# A nanobody against a DUF4286 family protein

The target is a DUF4286 family protein from Ignavibacteriota, possibly a single domain of it.

Target sequence: MIRYNVSVSVPQDLVGEWESWMREKHIADVVATGKFISAQLWRVLEPESADSVQFSVEYTAENLAEYEEYRAKYAPALQADHTTIFGTRVTASRRVLSEIQQW

Starting nanobody: EVQLQESGGGLVQAGGSLRLSCAASGRLDGLYRMGWFRQAPGKEREFVAEINWVIGSTYYADSVKGRFTISRDNAKNTVYLQMNSLKPEDTAVYYCAARFYSSPGGYYWGQGTQVTVSS

Predicted starting complex, target first:
């Protein structure tokens, strides 16, 4: 299993808009690519930030090849959708994780 | 090349209903969203409703939630906008829009269809 993690920092005044857009539209668009078997949206409770709220978007791909196809064929359009609305006010960082073991 | 053809616009009294259609033709591989924007005279084009072409999930502007319903017929490559409880403020040119994975940041647009709501 491969986890694609998108860590997102959202200014307080955009949280409502960003969260609604993610829940109602964007995550569904990402899942609709067929490259991920599940998605989760998490709010980060610790650490806290006075000026922003942190979120974690967790996508699970069956294997690395599925993630690599997503990155090459689908990610440019979907990331542009986000950037068009939120520009530089919402920042994101990304990690790709391979599962070692689960308990 | 992608072509989008709107139909169903017209004149209606306030409280009435209209149904818009948009048929897509040409090269449709990579199509992932279709929807509607509108532009009133002197205003910028604004989002109305969108449907994900693959899974059918819908997304609406707050101003139309509960009154408008977007739907699709994948066999006909057509998206519909059912507009109920129309208000004079809904008067605009309505544009069909499509999004493709191959065109980051771009929309394909139809020619538009006029909707006029009289009081």
């Amino acid at each position: 299993m491969i986890r694609y993690n998108v860590s997102v920092s959202v200014p307080q005044d955009l949280v409502g808009e960003w969260e609604s857009w993610m829940r109602e539209k964007h995550i569904a668009d990402v899942v609709a690519t067929g490259k991920f078997i599940s998605a989760q949206l998490w709010r980060v409770l610790e650490p806290e930030s006075a000026d922003s709220v942190q979120f974690s978007v967790e996508y699970t791909a069956e294997n690395l090849a599925e993630y690599e196809e997503y990155r090459a064929k689908y990610a440019p359009a979907l990331q542009a959708d986000h950037t068009t609305i939120f520009g530089t006010r919402v920042t994101a960082s990304r990690r790709v994780l391979s599962e070692i073991q689960q308990w | 090349e992608v072509q989008l053809q709107e139909s169903g616009g017209g004149l209606v009294q306030a409280g009435g209903s209209l149904r818009l259609s948009c048929a897509a033709s040409g090269r449709l591989d990579g199509l992932y969203r279709m929807g509607w924007f509108r532009q009133a005279p002197g205003k910028e084009r604004e989002f109305v409703a969108e449907i994900n072409w693959v899974i059918g999930s819908t997304y609406y502007a707050d101003s139309v939630k509960g009154r408008f319903t977007i739907s699709r017929d994948n066999a006909k490559n057509t998206v519909y906008l059912q507009m109920n409880s129309l208000k004079p403020e809904d008067t605009a040119v309505y544009y069909c829009a499509a999004r493709f994975y191959s065109s980051p940041g771009g929309y394909y647009w139809g020619q538009g269809t006029q909707v006029t709501v009289s009081s």

The site is helical and draws on two stretches of the target, Trp21 to Thr33 and Lys73 to Asp81. Numbering runs sequentially along each chain, without an antibody scheme. All structures and binding changes here are computed, not measured.

## The starting contacts of the three loops

Problem: Binder Tyr32, in CDR1, rests on target Ala77 and Leu78 and hydrogen-bonds to Asp81. Binder Tyr101, in CDR3, lies against target Thr33, Tyr74 and Leu78. Is Y32W/Y101I a predicted upgrade or downgrade?

Solution: A large downgrade, with no reliable binding pose. Tryptophan may be too bulky, or isoleucine a poor substitute for a ring, but the two effects cannot be separated.

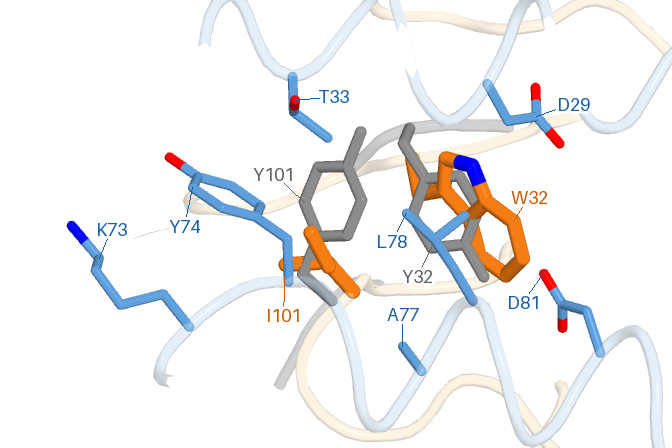
Y32W/Y101I overlaid on the earlier pose near target Tyr74, Leu78 and Asp81, with old side chains gray, new ones orange and target residues blue. Dashes in these pictures mark polar contacts in a single prediction; the description keeps to bonds found in a majority of the models.

Problem: What is the expected effect of Y101F, which removes only the hydroxyl from the ring touching target Thr33, Tyr74 and Leu78?

Solution: It is expected to diminish binding. Phenylalanine touches the same three residues, so the contacts do not explain the loss.

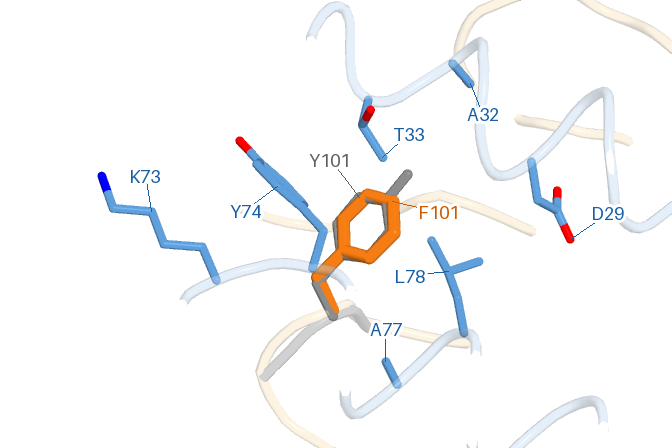
Y101F beside target Thr33, Tyr74 and Leu78.

Problem: Binder Glu50, in CDR2, forms a salt bridge with target Lys25, and Pro104, in CDR3, sits on target Pro76 and Ala77. Is E50V/P104M tolerated without loss of predicted affinity?

Solution: No, predicted affinity drops sharply, and no trustworthy complex emerges. Losing the charge pair, proline's rigidity or both could be responsible.

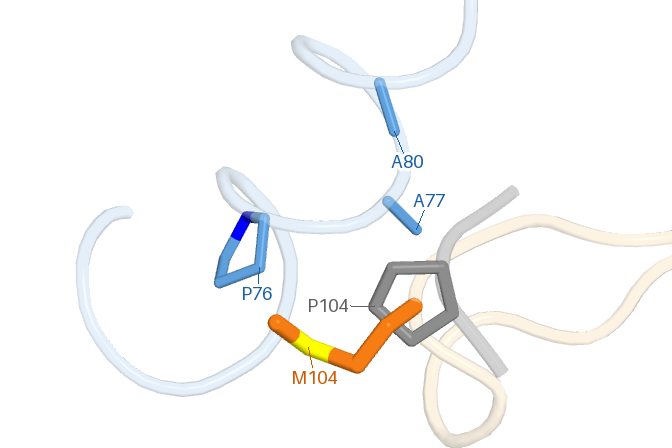
P104M overlaid on the earlier pose, with target Pro76, Ala77 and Ala80.

Problem: Binder Gly105, in CDR3, only grazes target Ala80. Does computed binding rise after Y101F/G105A, which also alters the ring against target Tyr74?

Solution: No, it falls steeply, and the pose becomes uncertain. Y101F alone costs less, so alanine appears to add harm, perhaps because the loop needs glycine's backbone freedom.

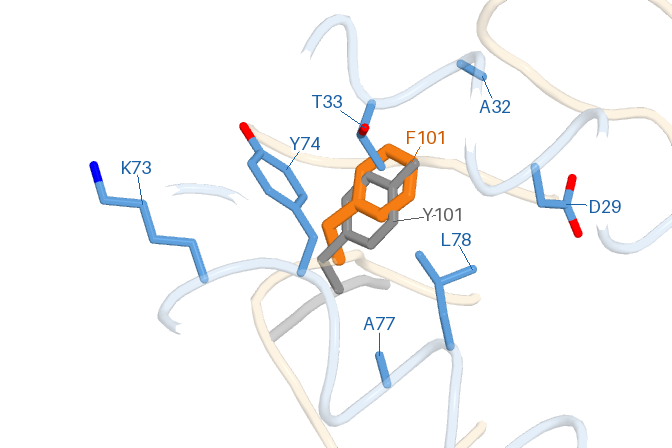
Y101F among target Thr33, Tyr74 and Leu78.

Problem: E50Q/V54I neutralises the partner of target Lys25 and enlarges binder Val54, a CDR2 residue that brushes target Ala32. What is the predicted consequence?

Solution: Greatly reduced binding, with no dependable pose. Glutamine cannot form a salt bridge, a plausible cause, although this pair alone cannot establish it.

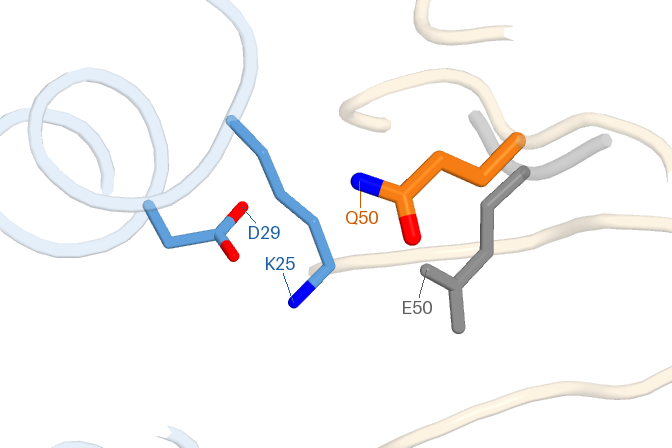
E50Q with target Lys25 and Asp29.

Problem: In CDR2, binder Asn52 hydrogen-bonds to target Asp29, while binder Ile55 covers target Ala28 and Ala32. For modelled binding, is N52E/I55A an upgrade or a downgrade?

Solution: A severe downgrade, and the nanobody cannot be placed with confidence. Glutamate may repel Asp29, and alanine offers less nonpolar surface; either could matter.

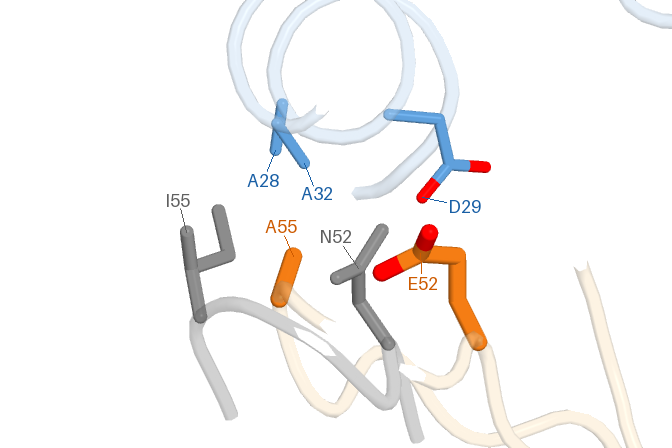
N52E/I55A facing target Ala28, Asp29 and Ala32.

Problem: What should we expect from Y101H, which changes the ring lying on target Thr33, Tyr74 and Leu78?

Solution: Binding is expected to diminish greatly, and no convincing pose remains. Histidine is smaller and more polar, and probably covers this largely nonpolar patch less well than tyrosine or phenylalanine.

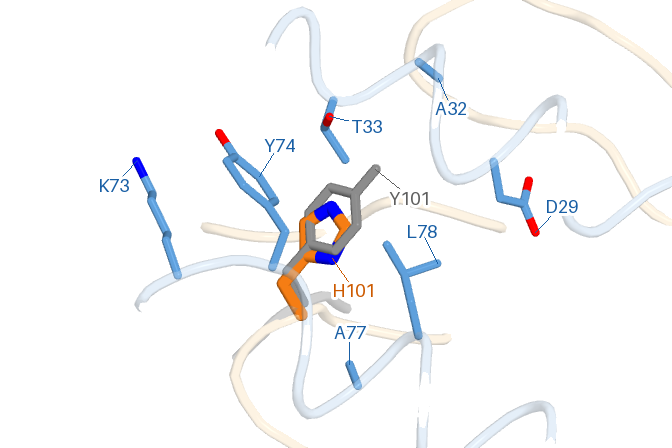
Y101H beside target Thr33, Tyr74 and Leu78.

Problem: Y32G removes the binder side chain that meets target Ala77, Leu78 and Asp81. Is it tolerated?

Solution: No, much predicted affinity is lost, along with any well-defined pose. Glycine probably leaves a gap where the ring lay and may loosen CDR1.

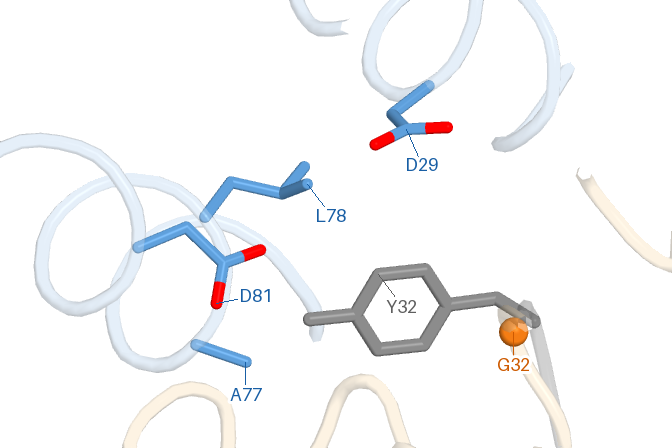
Y32G overlaid on the earlier pose, with target Ala77, Leu78 and Asp81.

## Around target Ala32, Lys25 and Pro76

Problem: Binder Val54 scarcely reaches target Ala32. Does computed binding rise after V54I alone?

Solution: Yes, it rises, and V54I is carried forward in the best design so far. Isoleucine settles against Ala32, its extra carbon probably closing a small gap. This also points to E50Q as the harmful half of E50Q/V54I.

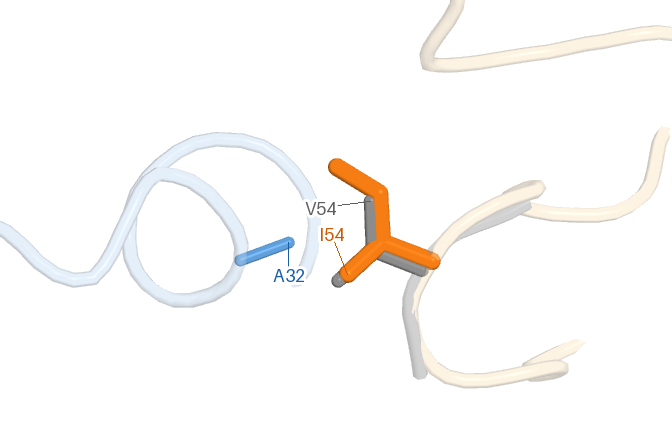
V54I next to target Ala32.

Problem: Binder Arg33, in CDR1, forms salt bridges with target Asp29 and Asp81 and lies against the like-charged Lys25. Binder Pro104 rests on target Pro76 and Ala77. How would you summarise the effect of R33W/P104D?

Solution: Reduced predicted binding relative to the best design so far. Tryptophan only skims Lys25 and Asp81, and the new aspartate finds no lasting partner. Binder Tyr32 gains a hydrogen bond to target Asp29, but binder Ile54 and Tyr59 lose target Ala32 and Trp21, respectively. Both the missing salt bridges and the lost packing may contribute.

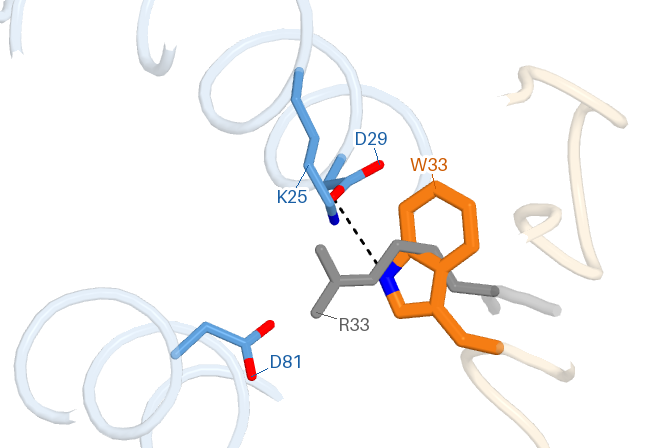
R33W with target Lys25, Asp29 and Asp81.

Problem: P104G removes the binder ring that sits on target Pro76 and Ala77. Is it a predicted upgrade or downgrade?

Solution: A downgrade. Glycine makes only a glancing contact with target Ala80. Proline likely supplies both a compact packing surface and a constrained backbone.

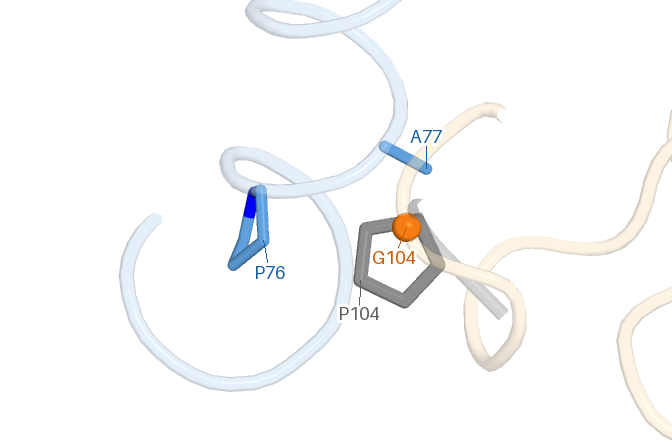
P104G beside target Pro76 and Ala77.

Problem: What is the expected effect of P104E, which offers target Pro76 and Ala77 a longer, charged side chain instead of proline?

Solution: It is expected to diminish binding. Glutamate also merely grazes target Ala80, suggesting that length cannot replace proline's fit.

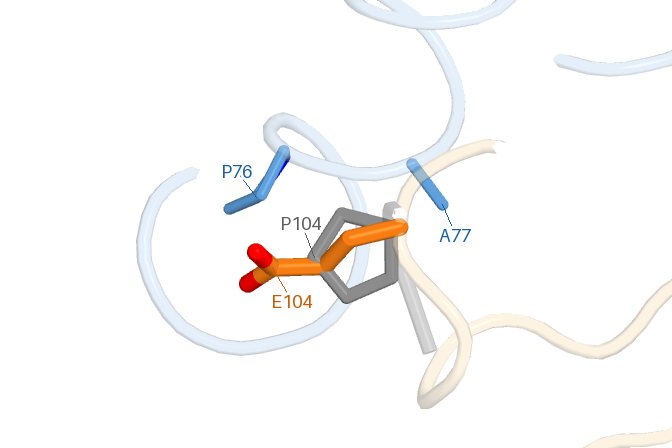
P104E beside target Pro76 and Ala77.

Problem: Binder Tyr59, in CDR2, lies across target Trp21, Glu24 and Lys25. Is Y59F tolerated?

Solution: No, predicted affinity is lost. All three contacts persist, so they leave the result unexplained, though a hydroxyl may suit these charged surroundings.

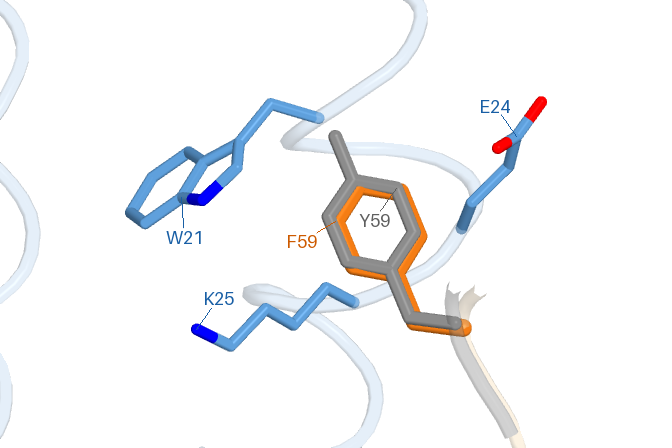
Y59F against target Trp21, Glu24 and Lys25.

## Around target Asp29 and Asp81

Problem: In the best design so far, binder Tyr32 touches target Asp29 and Leu78 and hydrogen-bonds to Asp81, while binder Asn52 hydrogen-bonds to Asp29. Does computed binding rise after Y32F/N52G?

Solution: Yes, it rises, and both mutations are carried forward. Phenylalanine keeps the packing, glycine makes no stable contact, and binder Ile55 now reaches target Val31. Both hydrogen bonds are gone, suggesting that the ring matters more than the hydroxyl at position 32, but neither mutation can be credited alone.

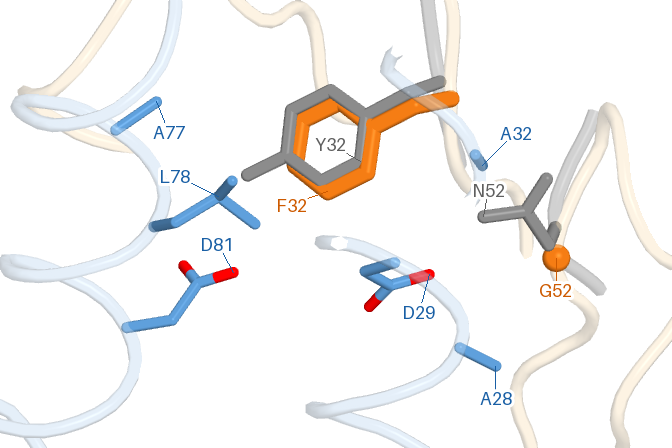
Y32F/N52G with target Asp29, Leu78 and Asp81.

Problem: Binder Gly30, in CDR1, has no regular target contact. Binder Arg99, in CDR3, forms a salt bridge with target Asp81 and hydrogen-bonds to the backbone of Ala77. What is the consequence of G30L/R99N?

Solution: Reduced binding is predicted. Leucine reaches target Tyr74 and binder Phe32 gains target Ala77, but asparagine keeps neither of arginine's interactions. Binder Arg33 loses its packing on target Lys25 and its bridge to Asp29, and binder Ile55 leaves target Ala28. The losses apparently outweigh the gains, though neither mutation is isolated.

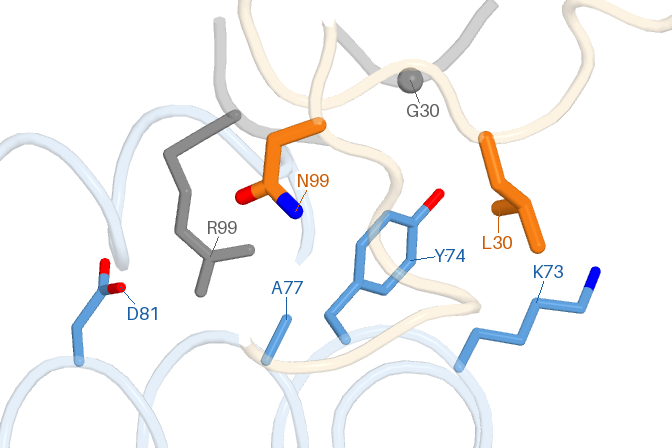
G30L/R99N with target Tyr74, Ala77 and Asp81.

Problem: G52N/R99N restores asparagine at binder position 52, currently without a steady partner, and replaces the arginine that holds target Ala77 and Asp81. Is this a predicted upgrade or downgrade?

Solution: An upgrade, and this variant becomes the best design so far. Binder Asn52 regains its hydrogen bond to target Asp29, Asn99 has no lasting contact, and Phe32 gains target Ala77. Binder Arg33 again loses its Lys25 packing and Asp29 bridge, Ile55 leaves target Val31, and binder Glu50 now lies near the like-charged Asp29.

Both R99N variants bring Phe32 onto Ala77, perhaps by making room, yet their outcomes differ. The accompanying mutation evidently matters: Asn52 may satisfy Asp29 once the Arg33 bridge is gone, or Leu30 may carry a cost of its own.

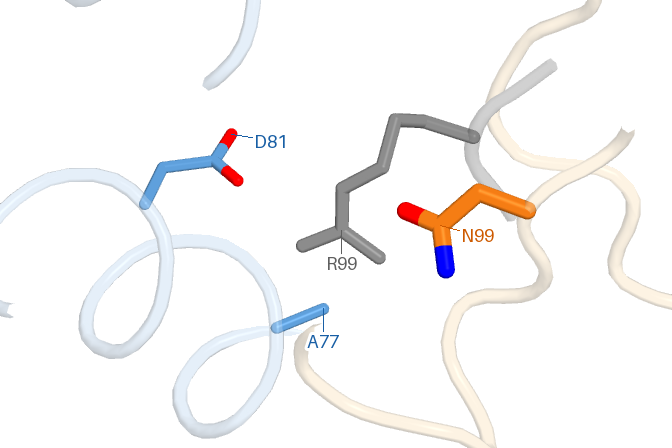
R99N near target Ala77 and Asp81.

## The aromatic contacts at target Trp21 and Leu78

Problem: Binder Tyr59 now rests on target Trp21 and Lys25. What is the expected effect of Y59W?

Solution: Essentially no effect is expected, so tyrosine stays. Tryptophan keeps Lys25 and exchanges Trp21 for target Glu24, apparently an even trade.

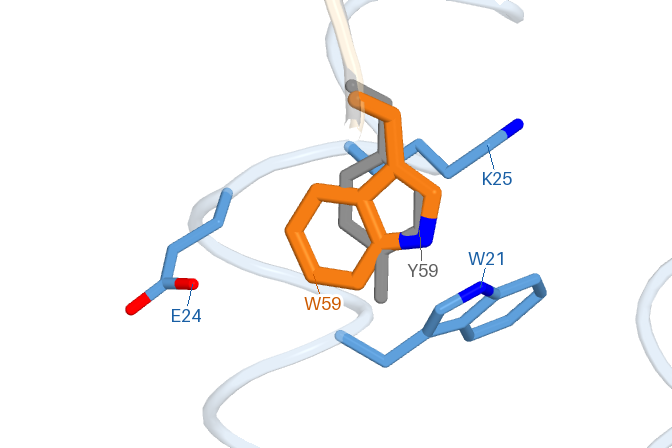
Y59W against target Trp21, Glu24 and Lys25.

Problem: Binder Phe32 contacts target Asp29, Ala77 and Leu78, and binder Tyr59 contacts target Trp21 and Lys25. Is F32E/Y59F tolerated?

Solution: No, predicted affinity falls heavily, and no credible pose is found. Glutamate would replace a nonpolar ring with a negative charge near target Asp29 and Asp81. That is a likely cause, but Y59F is unfavourable alone in an earlier design and may contribute.

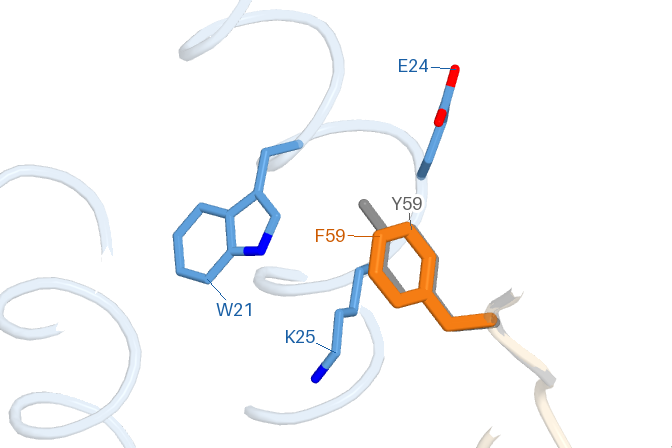
Y59F overlaid on the earlier pose, with target Trp21, Glu24 and Lys25.

## The whole interface

The best design overall is Y32F/V54I/R99N, with position 52 back to asparagine. It is predicted to bind far better than the start, and its interface is modelled with confidence.

Final nanobody: EVQLQESGGGLVQAGGSLRLSCAASGRLDGLFRMGWFRQAPGKEREFVAEINWIIGSTYYADSVKGRFTISRDNAKNTVYLQMNSLKPEDTAVYYCAANFYSSPGGYYWGQGTQVTVSS

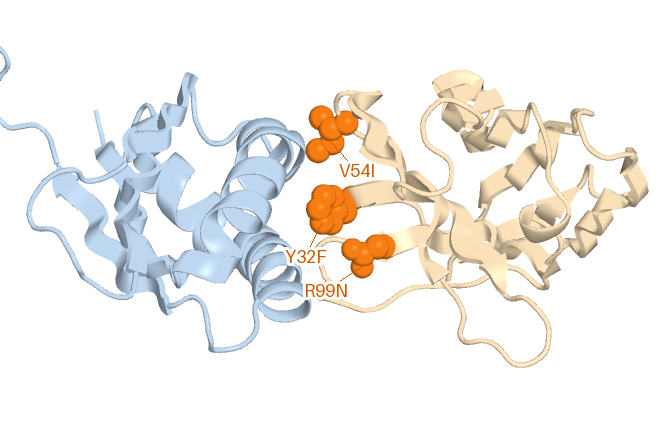
The final complex, with the target pale blue, the binder pale orange and side chains that differ from the start as orange spheres.

What does this target want? The predictions favor close packing on its helices: binder Phe32 over target Ala77 and Leu78, Tyr101 against target Thr33, Tyr74 and Leu78, Pro104 on target Pro76 and Ala77, and isoleucines at 54 and 55 around target Ala32. At binder position 59, beside target Lys25, tyrosine and tryptophan do about equally well.

Among polar contacts, they favor binder Glu50 paired with target Lys25, Arg33 with target Asp81 and, alongside Asn99, Asn52 with target Asp29. The bonds from binder Tyr32 and Arg99 to Asp81 can be given up in suitable combinations.

The predictions argue against stripping the hydroxyl from binder Tyr59 or Tyr101, removing the ring at 32, shrinking the ring at 101 and replacing Pro104. Less directly, from paired mutations, they also discourage neutralising Glu50, enlarging Gly105 and putting acidic side chains at 32 or 52, close to the target's aspartates.